The target was a single-stranded DNA-binding protein from Comamonadaceae.

Target sequence: MNLNKVQLIGRLGRKPEIRTFPNGGKVANVSIATTEKWKDRESGQIREHTEWHDLAFNGRLADLVGENLDKGSLVYVEGSLRTRKWKDRETGLDRSKTEVAVDSVQFGPATNPNTRNQERSQADDHGYGYVGDPNLDERAPF

Starting minibinder: SYEIEKLFADLKAYYRANASKETLQEAIDEVMDIFADYGVSDDGMDELFSLFSYADYAADGNGTDLFSSLEEVVEVFFDQALAILEKYLNQ

Every structure and outcome here was computed by a prediction model, and none was measured.

## Mutant 1: position 67

We began with Phe67→Val, in a binder loop where the phenylalanine only grazed the target's Asn23. The mutant ranked about the same as the starting design, which stayed in place. Valine made no lasting contact with the target, so the ring had probably been contributing little.

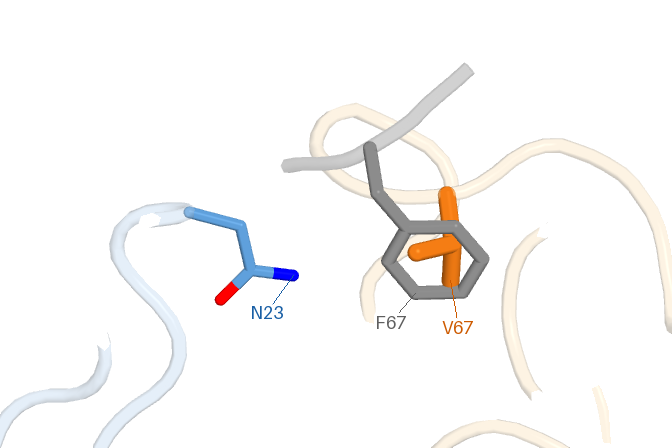
Phe67→Val beside target Asn23, with the old side chain in gray, the new one in orange and the target in blue. In every panel, a dashed line is a polar contact in that particular model; the text counts only contacts that most of the models share.

## Mutant 2: positions 56 and 67

Next came Asp56→Asn with Phe67→Ile. Asp56, on the binder's third helix, formed salt bridges with target Arg82 and Arg84, while Phe67 brushed Asn23. Predicted binding was weaker, and neither edit was kept.

Asn56 lay against Arg82 and hydrogen-bonded to it, but both salt bridges were gone, and Ile67 had no steady partner. Binder Gln25 and Asp29 picked up contacts with Arg84. The lost charge seemed the likelier cause, although the pairing left that open.

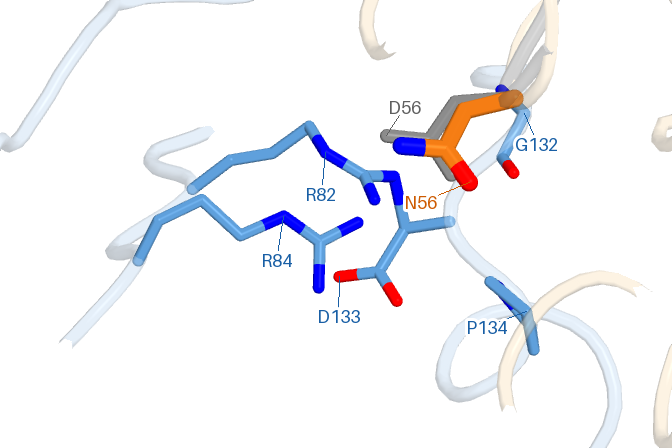
Asp56→Asn near target Arg82 and Arg84, with the old binder laid onto the new pose.

## Mutant 3: positions 37 and 51

This mutant combined Asp37→Tyr, on the second helix, with Leu51→Ile, on the third. Asp37 had a backbone hydrogen bond to target Arg89, and Leu51 rested on target Phe21. The pair ranked worse than the starting design.

Tyr37 kept the backbone bond, and Ile51 touched both Phe21 and target Arg19, while binder Val76 lost contact with target Asn23. These changes did not single out either edit.

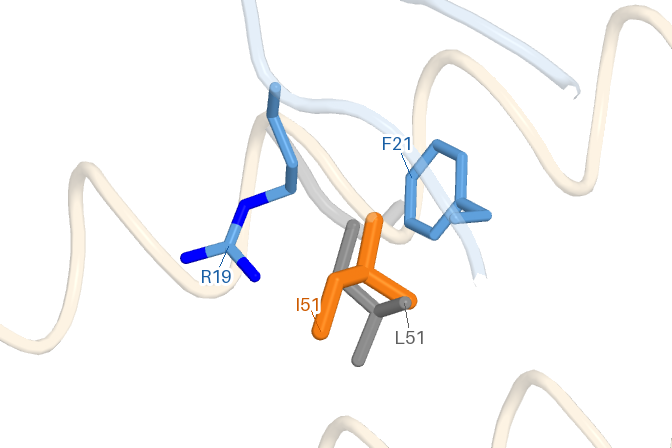
Leu51→Ile with target Arg19 and Phe21.

## Mutant 4: position 56

Asp56→Glu added one carbon to the acidic side chain that bridged target Arg82 and Arg84. This was a better predicted binder, and it became the best design so far.

Glu56 held both salt bridges, and binder Gln25 gained a hydrogen bond to Arg82, though binder Met32 slipped off Arg84 and Val76 off target Asn23. The extra length may have placed the negative charge more comfortably between the two arginines.

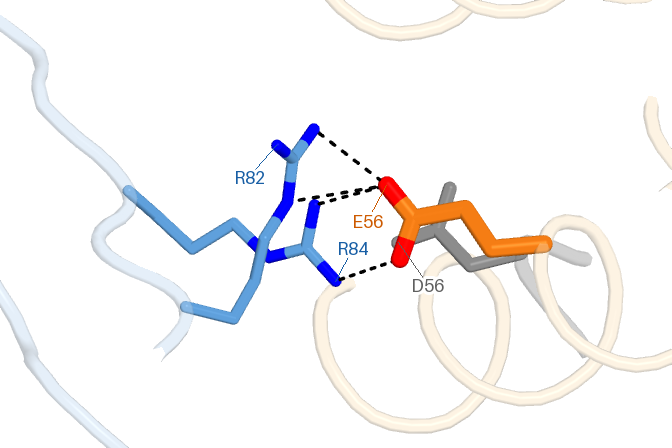
Asp56→Glu with target Arg82 and Arg84.

## Mutant 5: positions 53 and 56

On that background came Ser53→Lys and Glu56→Gln, both on the third helix. The serine hydrogen-bonded to target Asn58, and the glutamate paired with the target's two arginines. Predicted binding was far weaker.

The binder could not be placed with confidence, so there were no new contacts to read. Removing a negative charge and adding a positive one near arginines was plausibly unfavorable, but the two effects could not be separated.

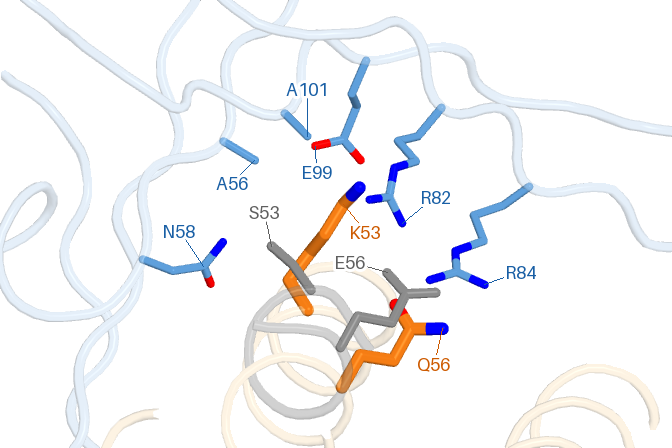
Ser53→Lys and Glu56→Gln with target residues including Asn58, Arg82 and Arg84.

## Mutant 6: position 32

Met32→Glu changed a second-helix residue that lay against target Lys85 and Trp86. The result ranked worse than the best design so far.

Glu32 only skimmed the target from Arg84 to Trp86. Binder Ala36 came away from Trp86 and Phe49 from target Lys97, while binder Asp42 ended up near the like-charged target Asp88. Despite the basic residues nearby, this spot seemed to favor nonpolar packing over another acid.

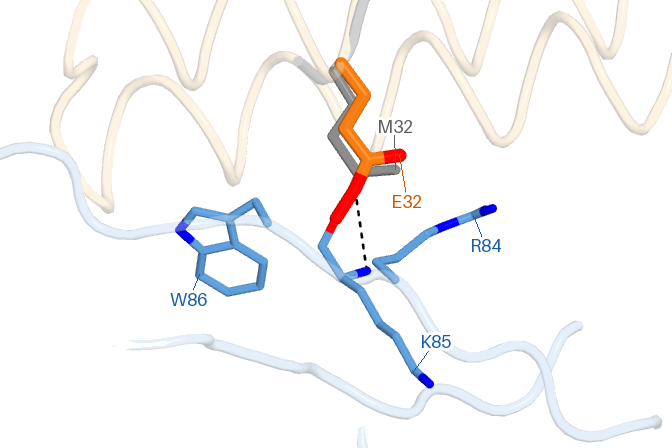
Met32→Glu beside target Arg84, Lys85 and Trp86.

## Mutant 7: positions 42 and 54

Asp42→Tyr and Tyr54→Arg arrived together on the third helix. Asp42 formed a salt bridge with target Arg95, and Tyr54 covered target Phe21, Gly25 and Val27. The mutant was a far poorer predicted binder.

No reliable binding arrangement emerged. Either edit could have been responsible, since one removed a charge pair and the other put a charge onto a largely nonpolar patch.

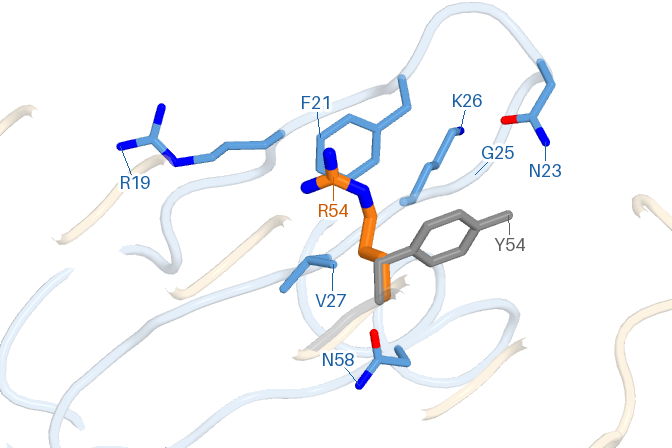
Tyr54→Arg near target Phe21, Gly25 and Val27, with the mutant laid onto the earlier design's pose.

## Mutant 8: position 49

Phe49→Lys replaced a ring in the middle of the third helix, nestled among target Arg84, Trp86 and Lys97. It ranked far worse, and the model could not settle on a position for the binder.

Here a single edit was responsible. A phenyl ring can pack against tryptophan and the carbon stems of arginine and lysine. The new lysine probably gave up that fit while bringing a positive charge between two others.

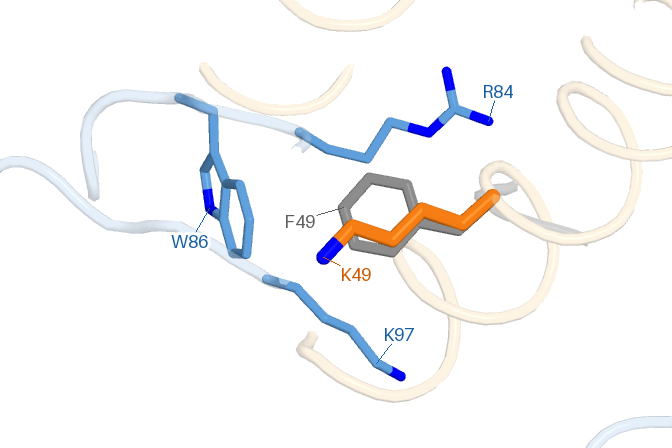
Phe49→Lys among target Arg84, Trp86 and Lys97, with the mutant laid onto the earlier design's pose.

## Mutant 9: positions 56 and 67

Then came Glu56→Arg with Phe67→Tyr. In the best design so far, Glu56 bridged target Arg82 and Arg84, and Phe67 leaned on target Asn23. Predicted binding came out far weaker.

Arg56 touched Arg84 but sat close to the positive charges of both arginines, and Tyr67 hardly reached Asn23. Repulsion was the natural reading. It was not isolated here, but every mutant lacking an acid at position 56 had lost ground.

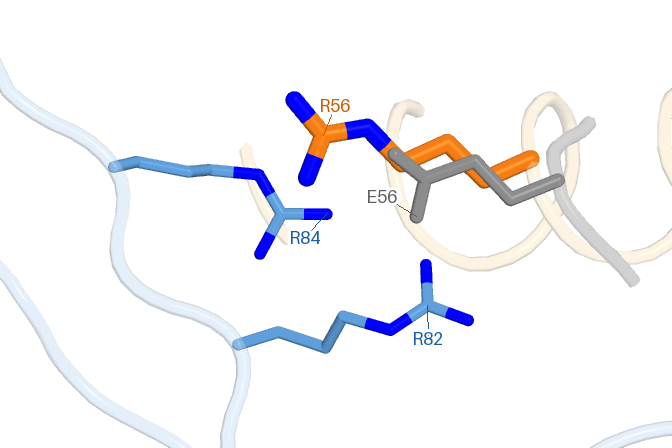
Glu56→Arg with target Arg82 and Arg84.

## Mutant 10: position 66

Leu66→Gly removed a loop side chain that lightly touched target Asn23, Gly24 and Gly25. The ranking was essentially unchanged, and the edit was not carried forward.

Gly66 had no stable contact, while binder Met32 settled against target Arg84 and binder Ser50 against target Arg19. The leucine side chain appeared to matter little at this edge of the interface.

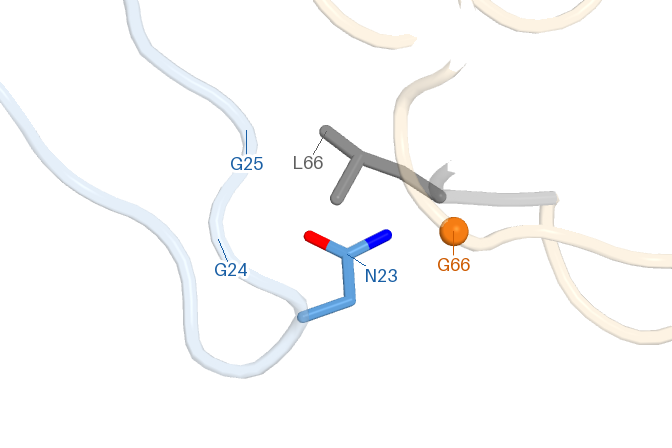
Leu66→Gly beside target Asn23, Gly24 and Gly25.

## Mutant 11: position 54

Tyr54→Leu exchanged the ring over target Phe21, Gly25 and Val27 for a smaller, branched side chain. Predicted binding was stronger, and Leu54 joined Glu56 in the best design so far.

The leucine still met Phe21 and Gly25, though not Val27. Binder Met32 regained target Arg84, and binder Gln25 lost its hydrogen bond to target Arg82. A compact nonpolar residue may have suited the patch better, but the contacts alone did not explain the gain.

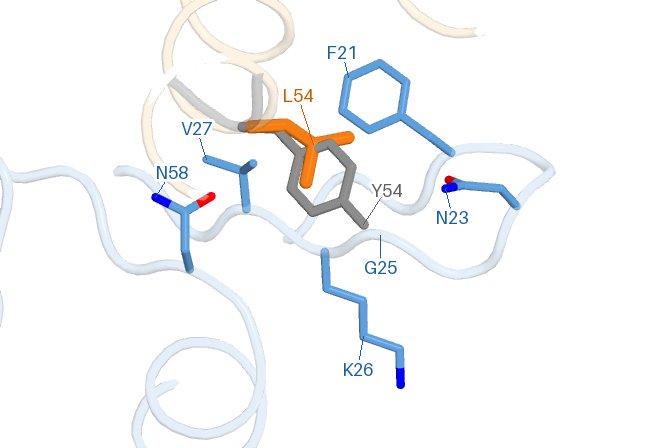
Tyr54→Leu with target residues including Phe21, Gly25 and Val27.

## Mutant 12: positions 47 and 52

Glu47→Asp and Phe52→Asn shortened two third-helix side chains, which lay against target Arg19 and Arg84 respectively. Together they made a poorer predicted binder.

Asp47 formed a salt bridge with Arg19, and Asn52 still touched Arg84, although binder Met32 no longer did. A new salt bridge was therefore no guarantee of a better rank. Perhaps the small amide covered Arg84 less well than the ring had, but neither edit was tried alone.

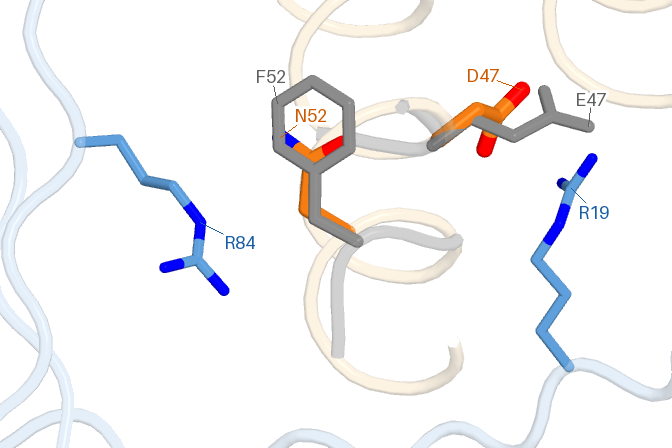
Glu47→Asp and Phe52→Asn with target Arg19 and Arg84.

## Mutant 13: position 51

Leu51→Ile now appeared by itself, at the residue resting on target Phe21. It ranked worse than the best design so far.

Isoleucine met the same Phe21, so the contacts offered no explanation. It branches closer to the backbone than leucine, which may have made it fit the helix or the ring less well. This edit may also have contributed to the third mutant's decline.

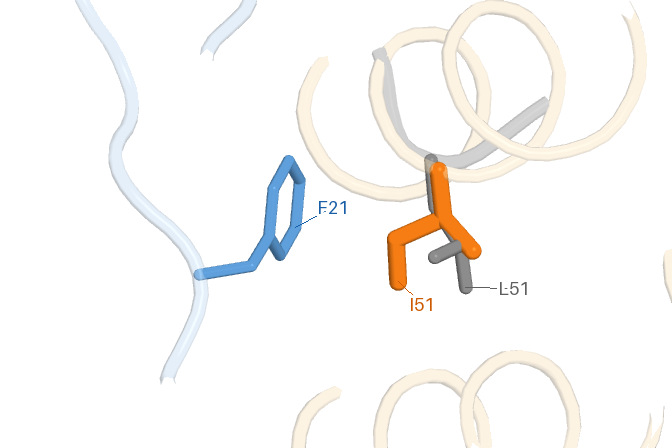
Leu51→Ile against target Phe21.

## Mutant 14: positions 49 and 51

The next mutant paired Phe49→Met with Leu51→Ile. Phe49 sat among target Arg84, Trp86 and Lys97, and Leu51 on target Phe21. This time predicted binding was far weaker.

Both new residues kept their predecessors' partners. Because the drop exceeded that for Leu51→Ile alone, the methionine probably added a cost of its own. With lysine also faring badly there, position 49 seemed to need the flat, rigid face of a ring.

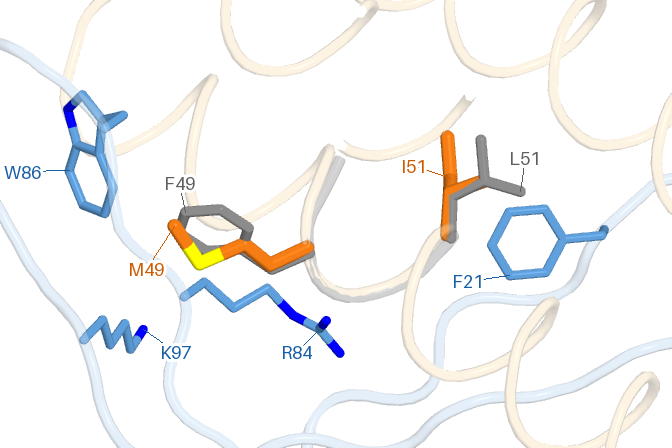
Phe49→Met and Leu51→Ile with target Phe21, Arg84, Trp86 and Lys97.

## Mutant 15: position 37

Asp37→Glu lengthened the second-helix residue that had a backbone hydrogen bond to target Arg89. Predicted binding stayed about level, and Asp37 remained.

Glu37 made only glancing contact with Arg89, which suggested that the hydrogen bond was worth little. The same substitution had helped at position 56, where the side chain itself made salt bridges.

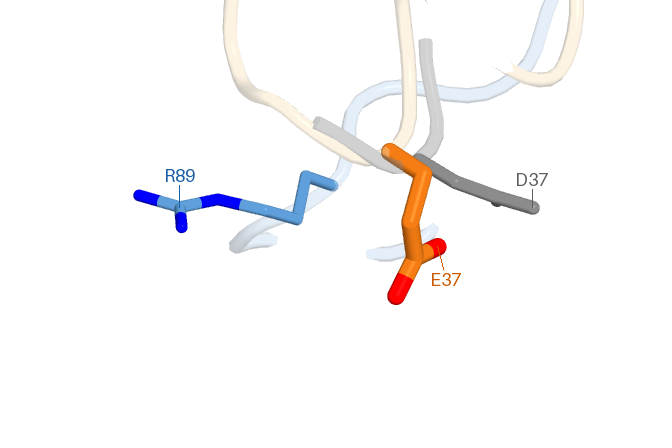
Asp37→Glu beside target Arg89.

## Mutant 16: positions 57 and 76

Tyr57→Trp, on the third helix, came with Val76→Leu, on the fourth. The tyrosine lay against target Asn58, and the valine just reached target Asn23. The mutant ranked better, and both edits entered the best design so far.

Trp57 spread across target Asn58 and Gly59, and Leu76 settled onto Asn23. Binder Leu54 gained contact with target Val27 and a backbone hydrogen bond to Asn58, while binder Leu66 gained one to Asn23. The larger side chains probably filled space at the rim, though neither could be credited alone.

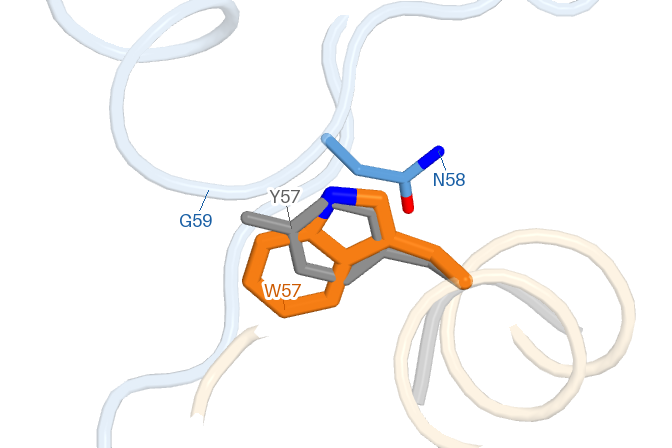
Tyr57→Trp with target Asn58 and Gly59.

## Mutant 17: position 37

Asp37→Phe put a ring on the residue with the backbone hydrogen bond to target Arg89. The mutant ranked about level with the best design so far and was not kept. Phe37 preserved the bond, as one might expect of a contact made through the backbone.

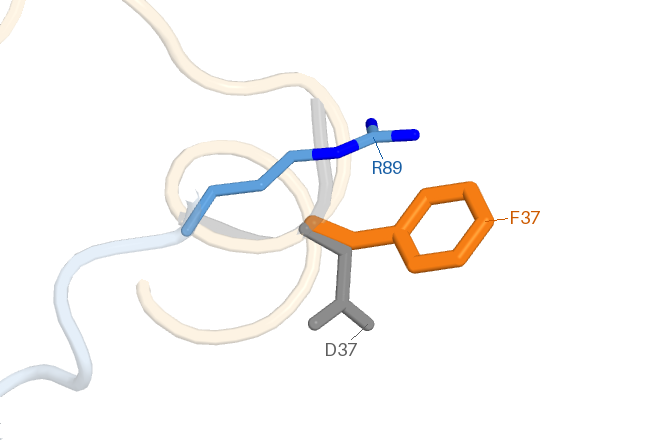
Asp37→Phe beside target Arg89.

## What the predictions favored

The best design overall carried Asp56→Glu, Tyr54→Leu, Tyr57→Trp and Val76→Leu. It ranked far better than the start, and its interface was predicted with confidence.

Final sequence: SYEIEKLFADLKAYYRANASKETLQEAIDEVMDIFADYGVSDDGMDELFSLFSLAEWAADGNGTDLFSSLEEVVELFFDQALAILEKYLNQ

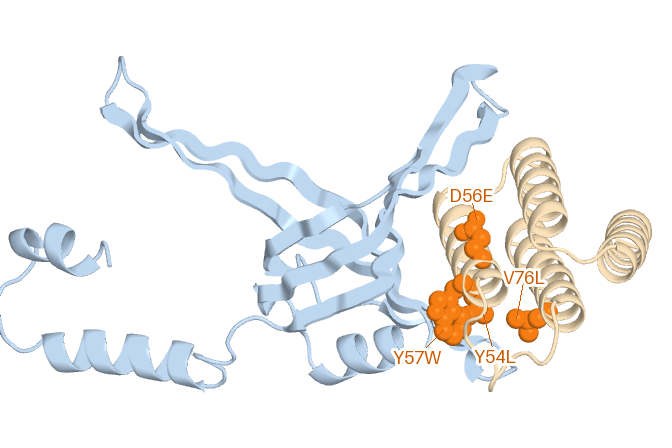
The final complex, with the target in pale blue, the binder in pale orange and the side chains that differ from the start as orange spheres.

So what did this target want? The binder's third helix carried most of the modelled interface. The predictions favored an acid at position 56, preferably glutamate, facing target Arg82 and Arg84. They favored phenylalanine at 49 and a nonpolar methionine at 32 against target Trp86, and leucines at 51 and 54 over target Phe21. At the rim, tryptophan at 57 and leucine at 76 were favored as a pair.

Binder Asp42 and Asp46 supplied salt bridges to target Arg95 and Lys97, while binder Glu47 and Phe52 met target Arg19 and Arg84, though none of these was tested alone. Single edits at binder positions 37, 66 and 67 made little difference.

The predictions argued against lysine or methionine at 49, isoleucine at 51 and glutamate at 32. On the weaker evidence of paired edits, they also argued against neutralizing or reversing the charge at 56 and against adding positive charge at 53 or 54. Basic as this surface was, they favored acids where salt bridges could form, with well-fitted nonpolar side chains over its aromatic residues.